The starting design is a 113-residue nanobody set against an anti-sigma factor antagonist from Pseudonocardiaceae. All structures and outcomes here are computed, and none has been tested experimentally.

Target: MADEADPEQVMDLAVRRHGAARVVEVRGEVDMLTAPALRGRLREELGGAPQLVVVDLTGVTFLGSSGLAVLVAAAQQANDLGVRFRLVCTTRAVIRPLTATGLADVLDTCTTLEQALAGGTTTTPSG

Starting nanobody: QVQLQESGGGLVQPGGSLRLSCAASGTRGFYNKLGWYRQAPGKERELVASIKGDGDTEYAESVEGRFTISRDNVKNTLYLQMNSLKPEDTAMYYCRDFLYQSWGQGTQVTVSS

Folding the sequences together gives this model.
């Protein structure tokens, strides 16, 4: 039981609230072993139906096919719920796999957290 | 699980106009990349126009200047305004949601005198 702890974490997640938005900060490698944790956390944050979820991928050093699948599924869940869903993509480790799979156009991507948050309102006040 | 239903097709004379609609159900949002494709008899399905979540649009060269893609995120509806229609625009027109990789059933546009 004590030896099940991995002394070297491959991926780390942190979530912050920013007004009506939730920012999911991802650091490290998103692969077959770590993607389930990301999937679970995104499902949880989306389930609260905030106006916006931003996944900040600035700290991601590897984004594999399992991670891409998680991001697509999260985008679908967000769209189902009427939640805006955006990715902050700044590094080659993230941009290259998104571009290679054609997902860069499909997913709503931004180059800075400020950009992602600025376009985050889902309502005009008349609603 | 999004469902797409096209409408607005029909028979129109050359030079006429039609507006196609694609209504989404099974979802509360409609923010992702969307497109219109068409397929004429004996030809492959081809992209006509697309619109990204940020509103950026692209058009096939054969329809640029004549067709306009747009979206209403309140009604969860995608539109294709088709002006100056030509016989070669005759095809079954399909709505595509790129995020779900889903298609509508299509609506027939026939341009004939």
């Amino acid at each position: 039981m004590a030896d099940e702890a991995d002394p070297e974490q491959v991926m780390d997640l942190a979530v912050r609230r920013h007004g009506a938005a939730r920012v999911v900060e991802v650091r490290g490698e998103v692969d077959m072993l770590t993607a389930p944790a990301l999937r679970g956390r995104l499902r949880e944050e989306l389930g609260g139906a905030p106006q916006l979820v931003v996944v900040d991928l600035t700290g991601v050093t590897f984004l594999g096919s399992s991670g891409l699948a998680v991001l697509v599924a999260a985008a679908q869940q967000a769209n189902d719920l009427g939640v805006r869903f955006r990715l902050v993509c700044t590094t080659r480790a993230v941009i290259r796999p998104l571009t290679a799979t054609g997902l860069a156009d499909v997913l709503d991507t931004c180059t800075t957290l400020e950009q992602a948050l600025a376009g985050g309102t889902t309502t005009t006040p008349s609603g | 699980q999004v469902q797409l239903q096209e409408s607005g097709g029909g028979l129109v004379q050359p030079g006429g106009s039609l507006r196609l609609s694609c209504a989404a159900s099974g979802t509360r949002g409609f923010y992702n990349k969307l497109g219109w494709y068409r397929q004429a008899p004996g030809k492959e399905r081809e992209l006509v126009a697309s619109i990204k979540g940020d509103g950026d649009t692209e058009y096939a060269e054969s329809v640029e200047g004549r067709f306009t893609i747009s979206r209403d995120n309140v009604k969860n509806t995608l539109y294709l305004q088709m002006n100056s229609l030509k016989p070669e625009d005759t095809a079954m027109y399909y709505c595509r949601d790129f995020l779900y990789q889903s298609w509508g059933q299509g609506t027939q546009v026939t341009v004939s005198s």

Numbering runs sequentially along each chain rather than following an antibody scheme. The nanobody's CDR1 loop lies along the end of a target helix, hydrogen bonding to Asn79 and Asp80, largely through its backbone. From CDR3, Leu99 and Tyr100 rest on the same helix around the target's Gln76. At a second helical patch, the binder's Lys33 and Lys52 meet the target's Asp105, while Phe98 and Leu99 cover its Val106. Each step mutates the baseline, the best design so far.

## Step 1: Positions 28 and 32

What do R28K and N32F, both in CDR1, do?

Result: The variant is more likely to bind, by the model, and becomes the baseline. Lys28 keeps arginine's backbone hydrogen bond to target Asp80. Position 32 trades a hydrogen bond to target Asn79 for packing against Ala75, Asn79, Phe85, Leu107 and Asp108. Burying the ring plausibly helps, though neither mutation is tested alone.

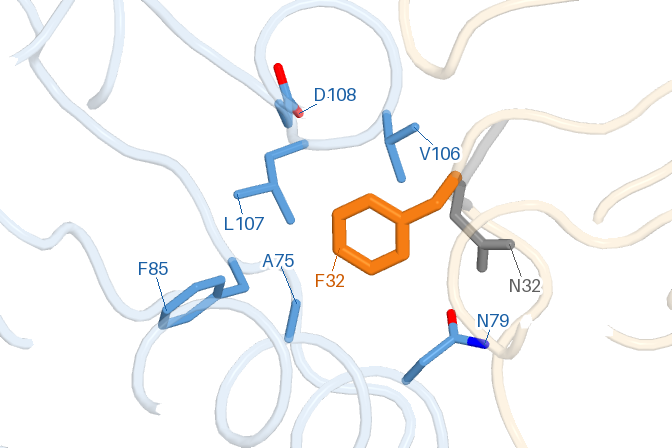
N32F, with the old side chain gray, the new one orange and target residues, including Ala75, Asn79 and Phe85, blue. Here and below, any dashes link polar atoms that lie close in one sampled model; the text follows the consensus of the predictions, so the two can differ.

## Step 2: Positions 32 and 54

How does F32L fare alongside D54N in CDR2?

Result: It is inferior by the score. Leu32 gives up the ring's broad packing and only grazes target Val106, while position 54 has no lasting contact either way. The smaller leucine probably fills the space less well.

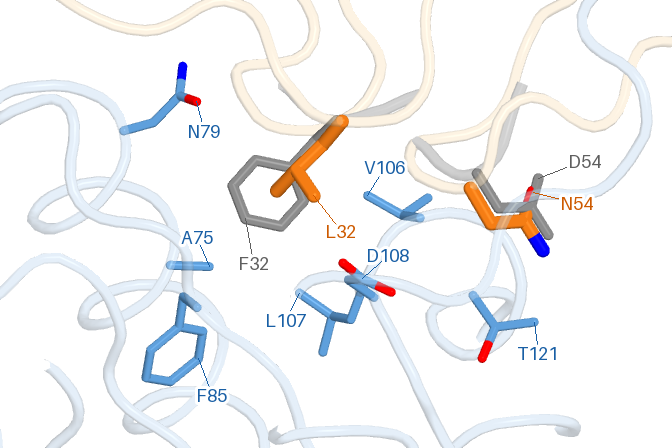
F32L and D54N, with target Asn79, Phe85 and Val106.

## Step 3: Positions 28, 55 and 100

What if K28N, G55N and Y100N put an asparagine in each CDR?

Result: We expect a far weaker binder. Asn28 loses the backbone bond to target Asp80 and the packing on Leu81. Asn100 bonds to target Gln76 but, being shorter than tyrosine, no longer reaches Asn79 or Asp80. Position 55 stays off the interface, so the other two are the likelier causes.

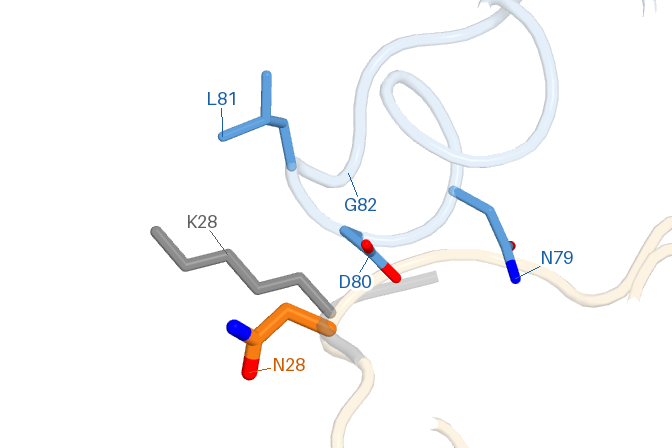
K28N beside target Asn79, Asp80, Leu81 and Gly82.

## Step 4: Positions 29 and 32

How does CDR1 respond to G29P and F32Y?

Result: Binding is much less likely, by the model. Gly29's backbone bonds to target Asn79 vanish, as do neighboring bonds from Lys28 and Phe30, and Tyr32 packs only on Asn79. Proline has no amide hydrogen and restricts the backbone, which may spoil the loop's fit.

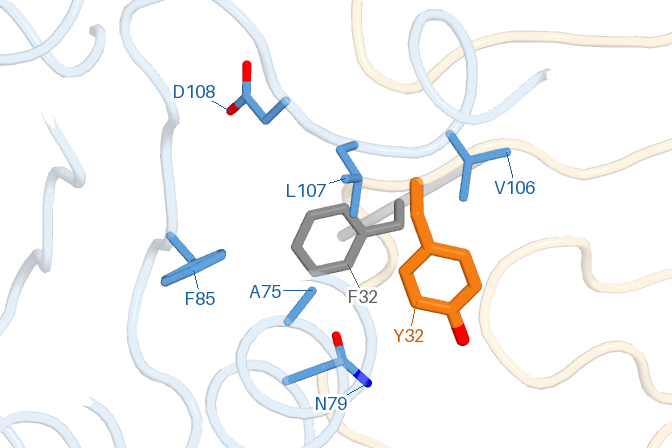
F32Y among target Ala75, Asn79, Phe85 and Leu107.

## Step 5: Positions 28 and 30

What comes of K28N with F30T in CDR1?

Result: The pair is far inferior by the score. Asn28 again loses its hold on target Asp80 and Leu81, and the backbone bonds from positions 29 and 30 to target Asn79 go too. These shorter, polar side chains may support the loop's shape poorly.

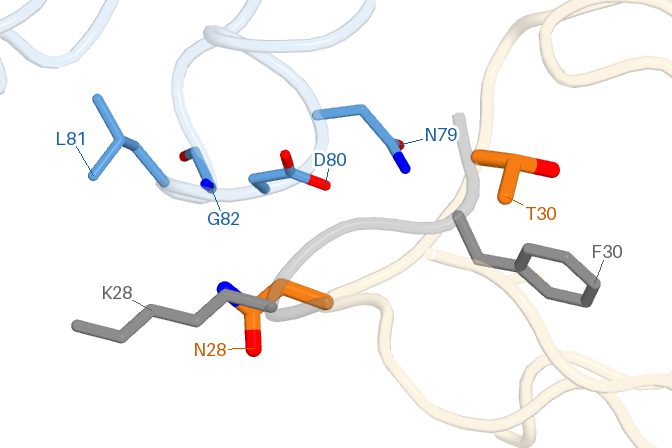
K28N and F30T near target Asn79, Asp80 and Leu81.

## Step 6: Positions 30, 54 and 98

What happens with F30L, D54L and F98M, one in each CDR?

Result: This design is expected to be a stronger binder and takes over as the baseline. Leu54 packs on target Arg86 and Asp108, where aspartate made no steady contact, and Lys28 gains a backbone bond to target Asn79. Leu30 loses its bond to Asn79, and Met98 only brushes target Val106. Removing a negative charge near Asp108 may help, but the credit cannot be divided.

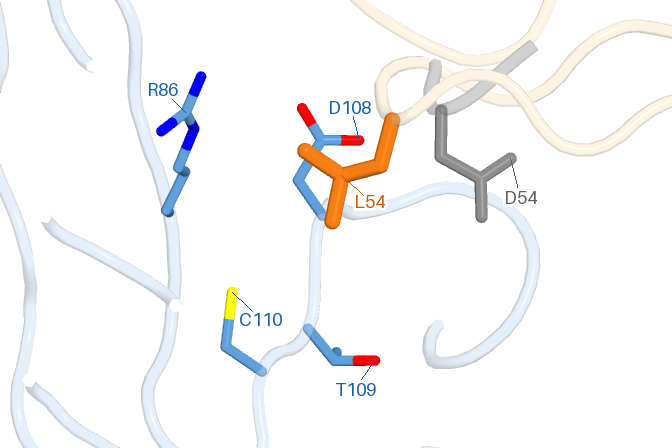
D54L beside target Arg86, Asp108 and Thr109.

## Step 7: Positions 33 and 51

What about K33V in CDR1 with I51L in CDR2?

Result: The model rates it far less likely to bind, and finds no reliable pose. In the baseline, Lys33 packs on target Asp105 and Val106 and forms a salt bridge with Asp105, whereas Ile51 hardly touches the target. Short, uncharged valine cannot replace that lysine, making it the likelier cause.

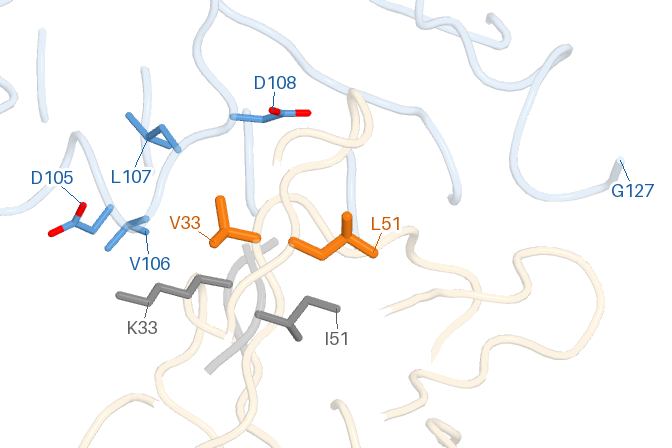
K33V and I51L, with target Asp105, Val106 and Gly127.

## Step 8: Positions 54 and 98

Where do L54N in CDR2 and M98F in CDR3 lead?

Result: The variant is superior by the score and is the new baseline. The restored Phe98 packs on target Val106 again, a natural hydrophobic match. Asn54 gives up leucine's packing and only skims target residues 107 to 109, but neighboring Gly53 gains a backbone bond to target Asp105. Either mutation could be responsible.

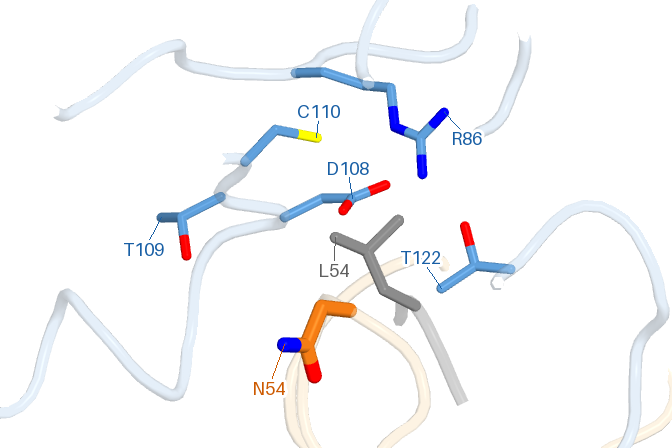
L54N near target Arg86, Asp108 and Thr109.

## Step 9: Positions 51 and 57

What do I51Q and T57L change in CDR2?

Result: Predicted binding is about the same, and the baseline stays. Neither position holds a steady target contact before or after, which probably explains the tolerance.

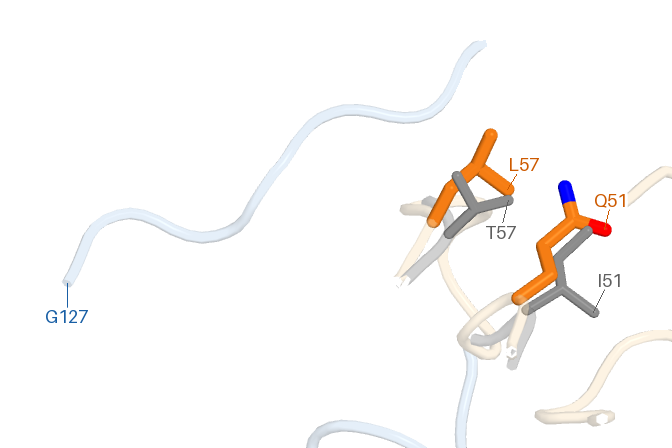
I51Q and T57L, with target Gly127.

## Step 10: Positions 28, 30 and 32

How does CDR1 take K28P, L30F and F32N?

Result: A much weaker binder is expected. The pose shifts, and all three new residues make only glancing contact with target Asn79. Lys28's backbone bond and Phe32's packing there are lost, along with bonds from Thr27, Gly29 and Tyr31. Proline may distort the loop, though the ring's removal could also matter.

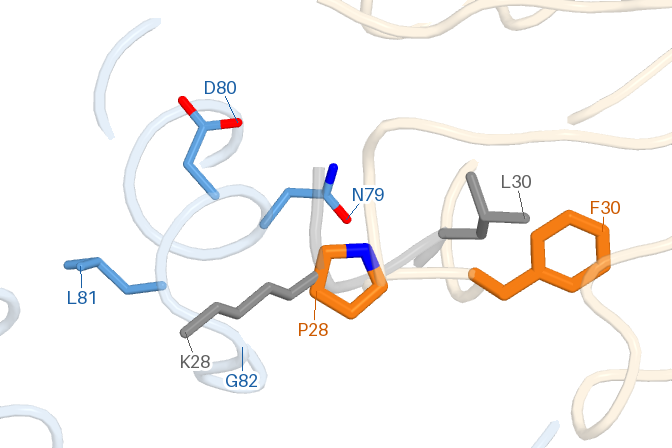
K28P and L30F beside target Asn79, Asp80 and Gly82.

## Step 11: Positions 28, 53 and 100

What follows from K28T, G53S and Y100R, spread across the three CDRs?

Result: The design is far inferior by the score. Ser53 adds hydrogen bonds to the target backbone at Asp105 and Leu107, and Arg100 forms a salt bridge with target Asp80. But the pose shifts, Thr28 moves to target Gly82, and positions 28, 29 and 31 lose their backbone bonds to Asn79. The new polar contacts apparently cannot make up for this.

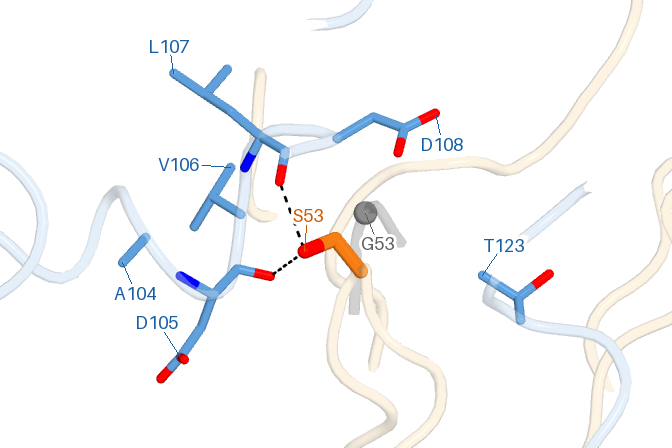
G53S beside target Asp105, Val106 and Leu107.

## Step 12: Positions 32 and 53

How does F32Y fare with G53K in CDR2?

Result: By the model, it is far less likely to bind. Tyr32 packs on target Asn79, as phenylalanine did. Lys53 gains a salt bridge to target Asp108, but loses glycine's backbone bond to Asp105 and sits near the positive Arg84. Bulk and repulsion may unsettle the interface, since CDR1 also loses backbone bonds to Asn79.

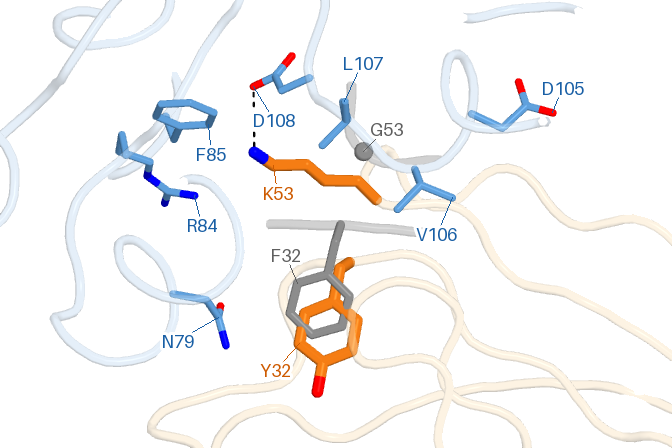
G53K and F32Y, with target Asn79, Arg84, Asp105 and Asp108.

## Step 13: Positions 53 and 100

What if G53Y in CDR2 joins Y100F in CDR3?

Result: It is expected to bind more weakly. Tyr53 packs on target Arg84 instead of bonding to Asp105. Phe100 still packs on target Gln76 but, with the hydroxyl gone, hydrogen bonds to neither Gln76 nor Asp80. The pose shifts and Lys33 leaves target Val106, so both patches are disturbed.

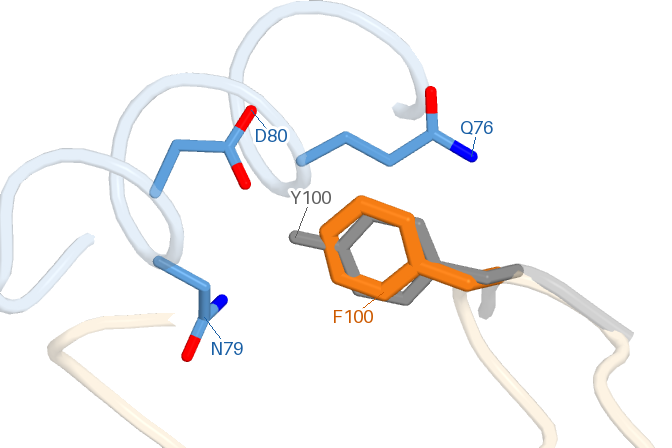
Y100F beside target Gln76, Asn79 and Asp80.

## Step 14: Positions 33 and 100

What is the effect of K33L in CDR1 with Y100G in CDR3?

Result: The score marks it as far inferior, and no dependable pose emerges. Lys33 had held target Asp105 and Val106, and Tyr100 had held Gln76 and Asp80. Losing the charge at one patch and a whole side chain at the other probably leaves too little support.

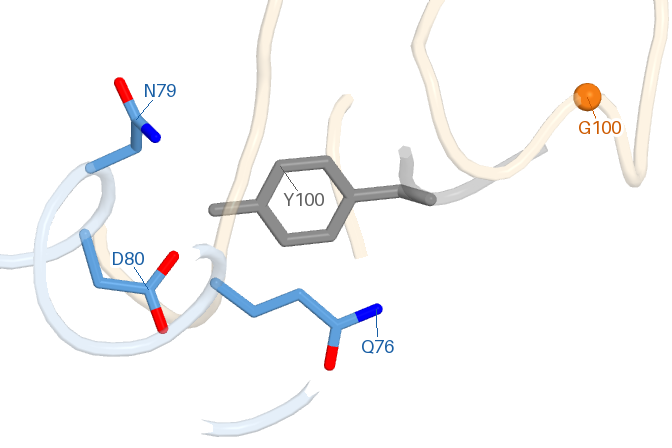
Y100G laid onto the earlier design's pose, with target Gln76, Asn79 and Asp80.

## Step 15: Positions 32 and 51

What happens when F32Y is paired with I51L?

Result: The model sees essentially no change, so the baseline stands. Tyr32 keeps the ring's packing on target Asn79, and position 51 remains out of contact. That suggests their earlier partners, G29P, K33V and G53K, drove the losses in steps 4, 7 and 12.

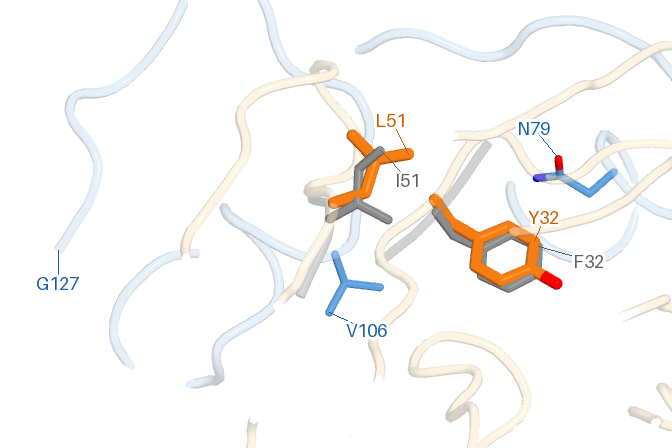
F32Y and I51L, with target Asn79, Val106 and Gly127.

## Step 16: Positions 32 and 53

And F32L combined with G53P?

Result: This is predicted to be a weaker binder. Leu32 still packs on target Asn79. Pro53 packs on target Asp108 but loses the backbone bond to Asp105, and Lys33's backbone bond to Val106 also goes. Proline's rigidity may be at fault, although F32L accompanied a decline in step 2 as well.

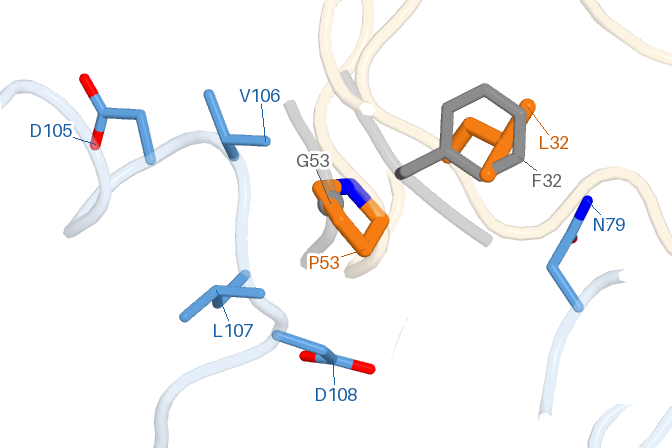
G53P and F32L, with target Asn79, Asp105 and Asp108.

## What this target wants

The best design comes from step 8 and differs from the start by R28K, F30L, N32F and D54N. By the model, it is far more likely to bind than the start, and its interface is confidently predicted.

Final nanobody: QVQLQESGGGLVQPGGSLRLSCAASGTKGLYFKLGWYRQAPGKERELVASIKGNGDTEYAESVEGRFTISRDNVKNTLYLQMNSLKPEDTAMYYCRDFLYQSWGQGTQVTVSS

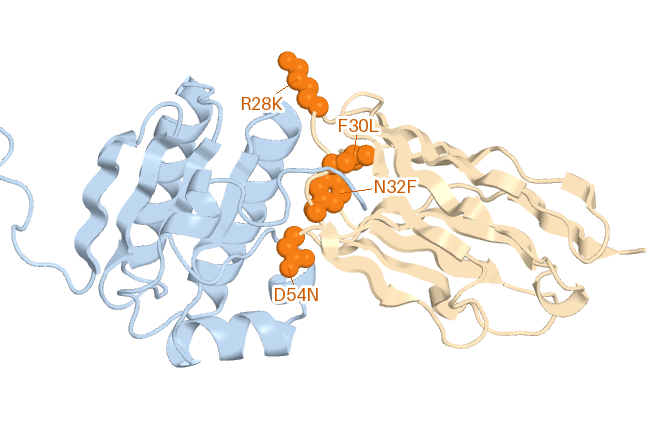
The whole final complex, with the target pale blue, the binder pale orange and side chains that differ from the start as orange spheres.

The predictions favor a CDR1 whose backbone hydrogen bonds to the target's Asn79, with lysine at 28, glycine at 29 and an aromatic ring, phenylalanine or tyrosine, at 32. On the same target helix, they favor the binder's Leu99 for packing and Tyr100 for both packing and hydrogen bonds to Gln76 and Asp80.

At the target's Asp105 and Val106, they favor positive lysines at binder positions 33 and 52, glycine at 53 and phenylalanine at 98. Lys52 and Leu99 are never varied, so their case rests on contacts alone. Position 54 does well uncharged, and positions 51 and 57 tolerate the changes tried.

Although mutations always come in groups, the predictions argue against proline at 28 or 29, short polar residues at 28, hydrophobic replacements for Lys33 and any side chain tried at 53. They also disfavor gaining a salt bridge at the cost of the backbone bonds to the target's Asn79.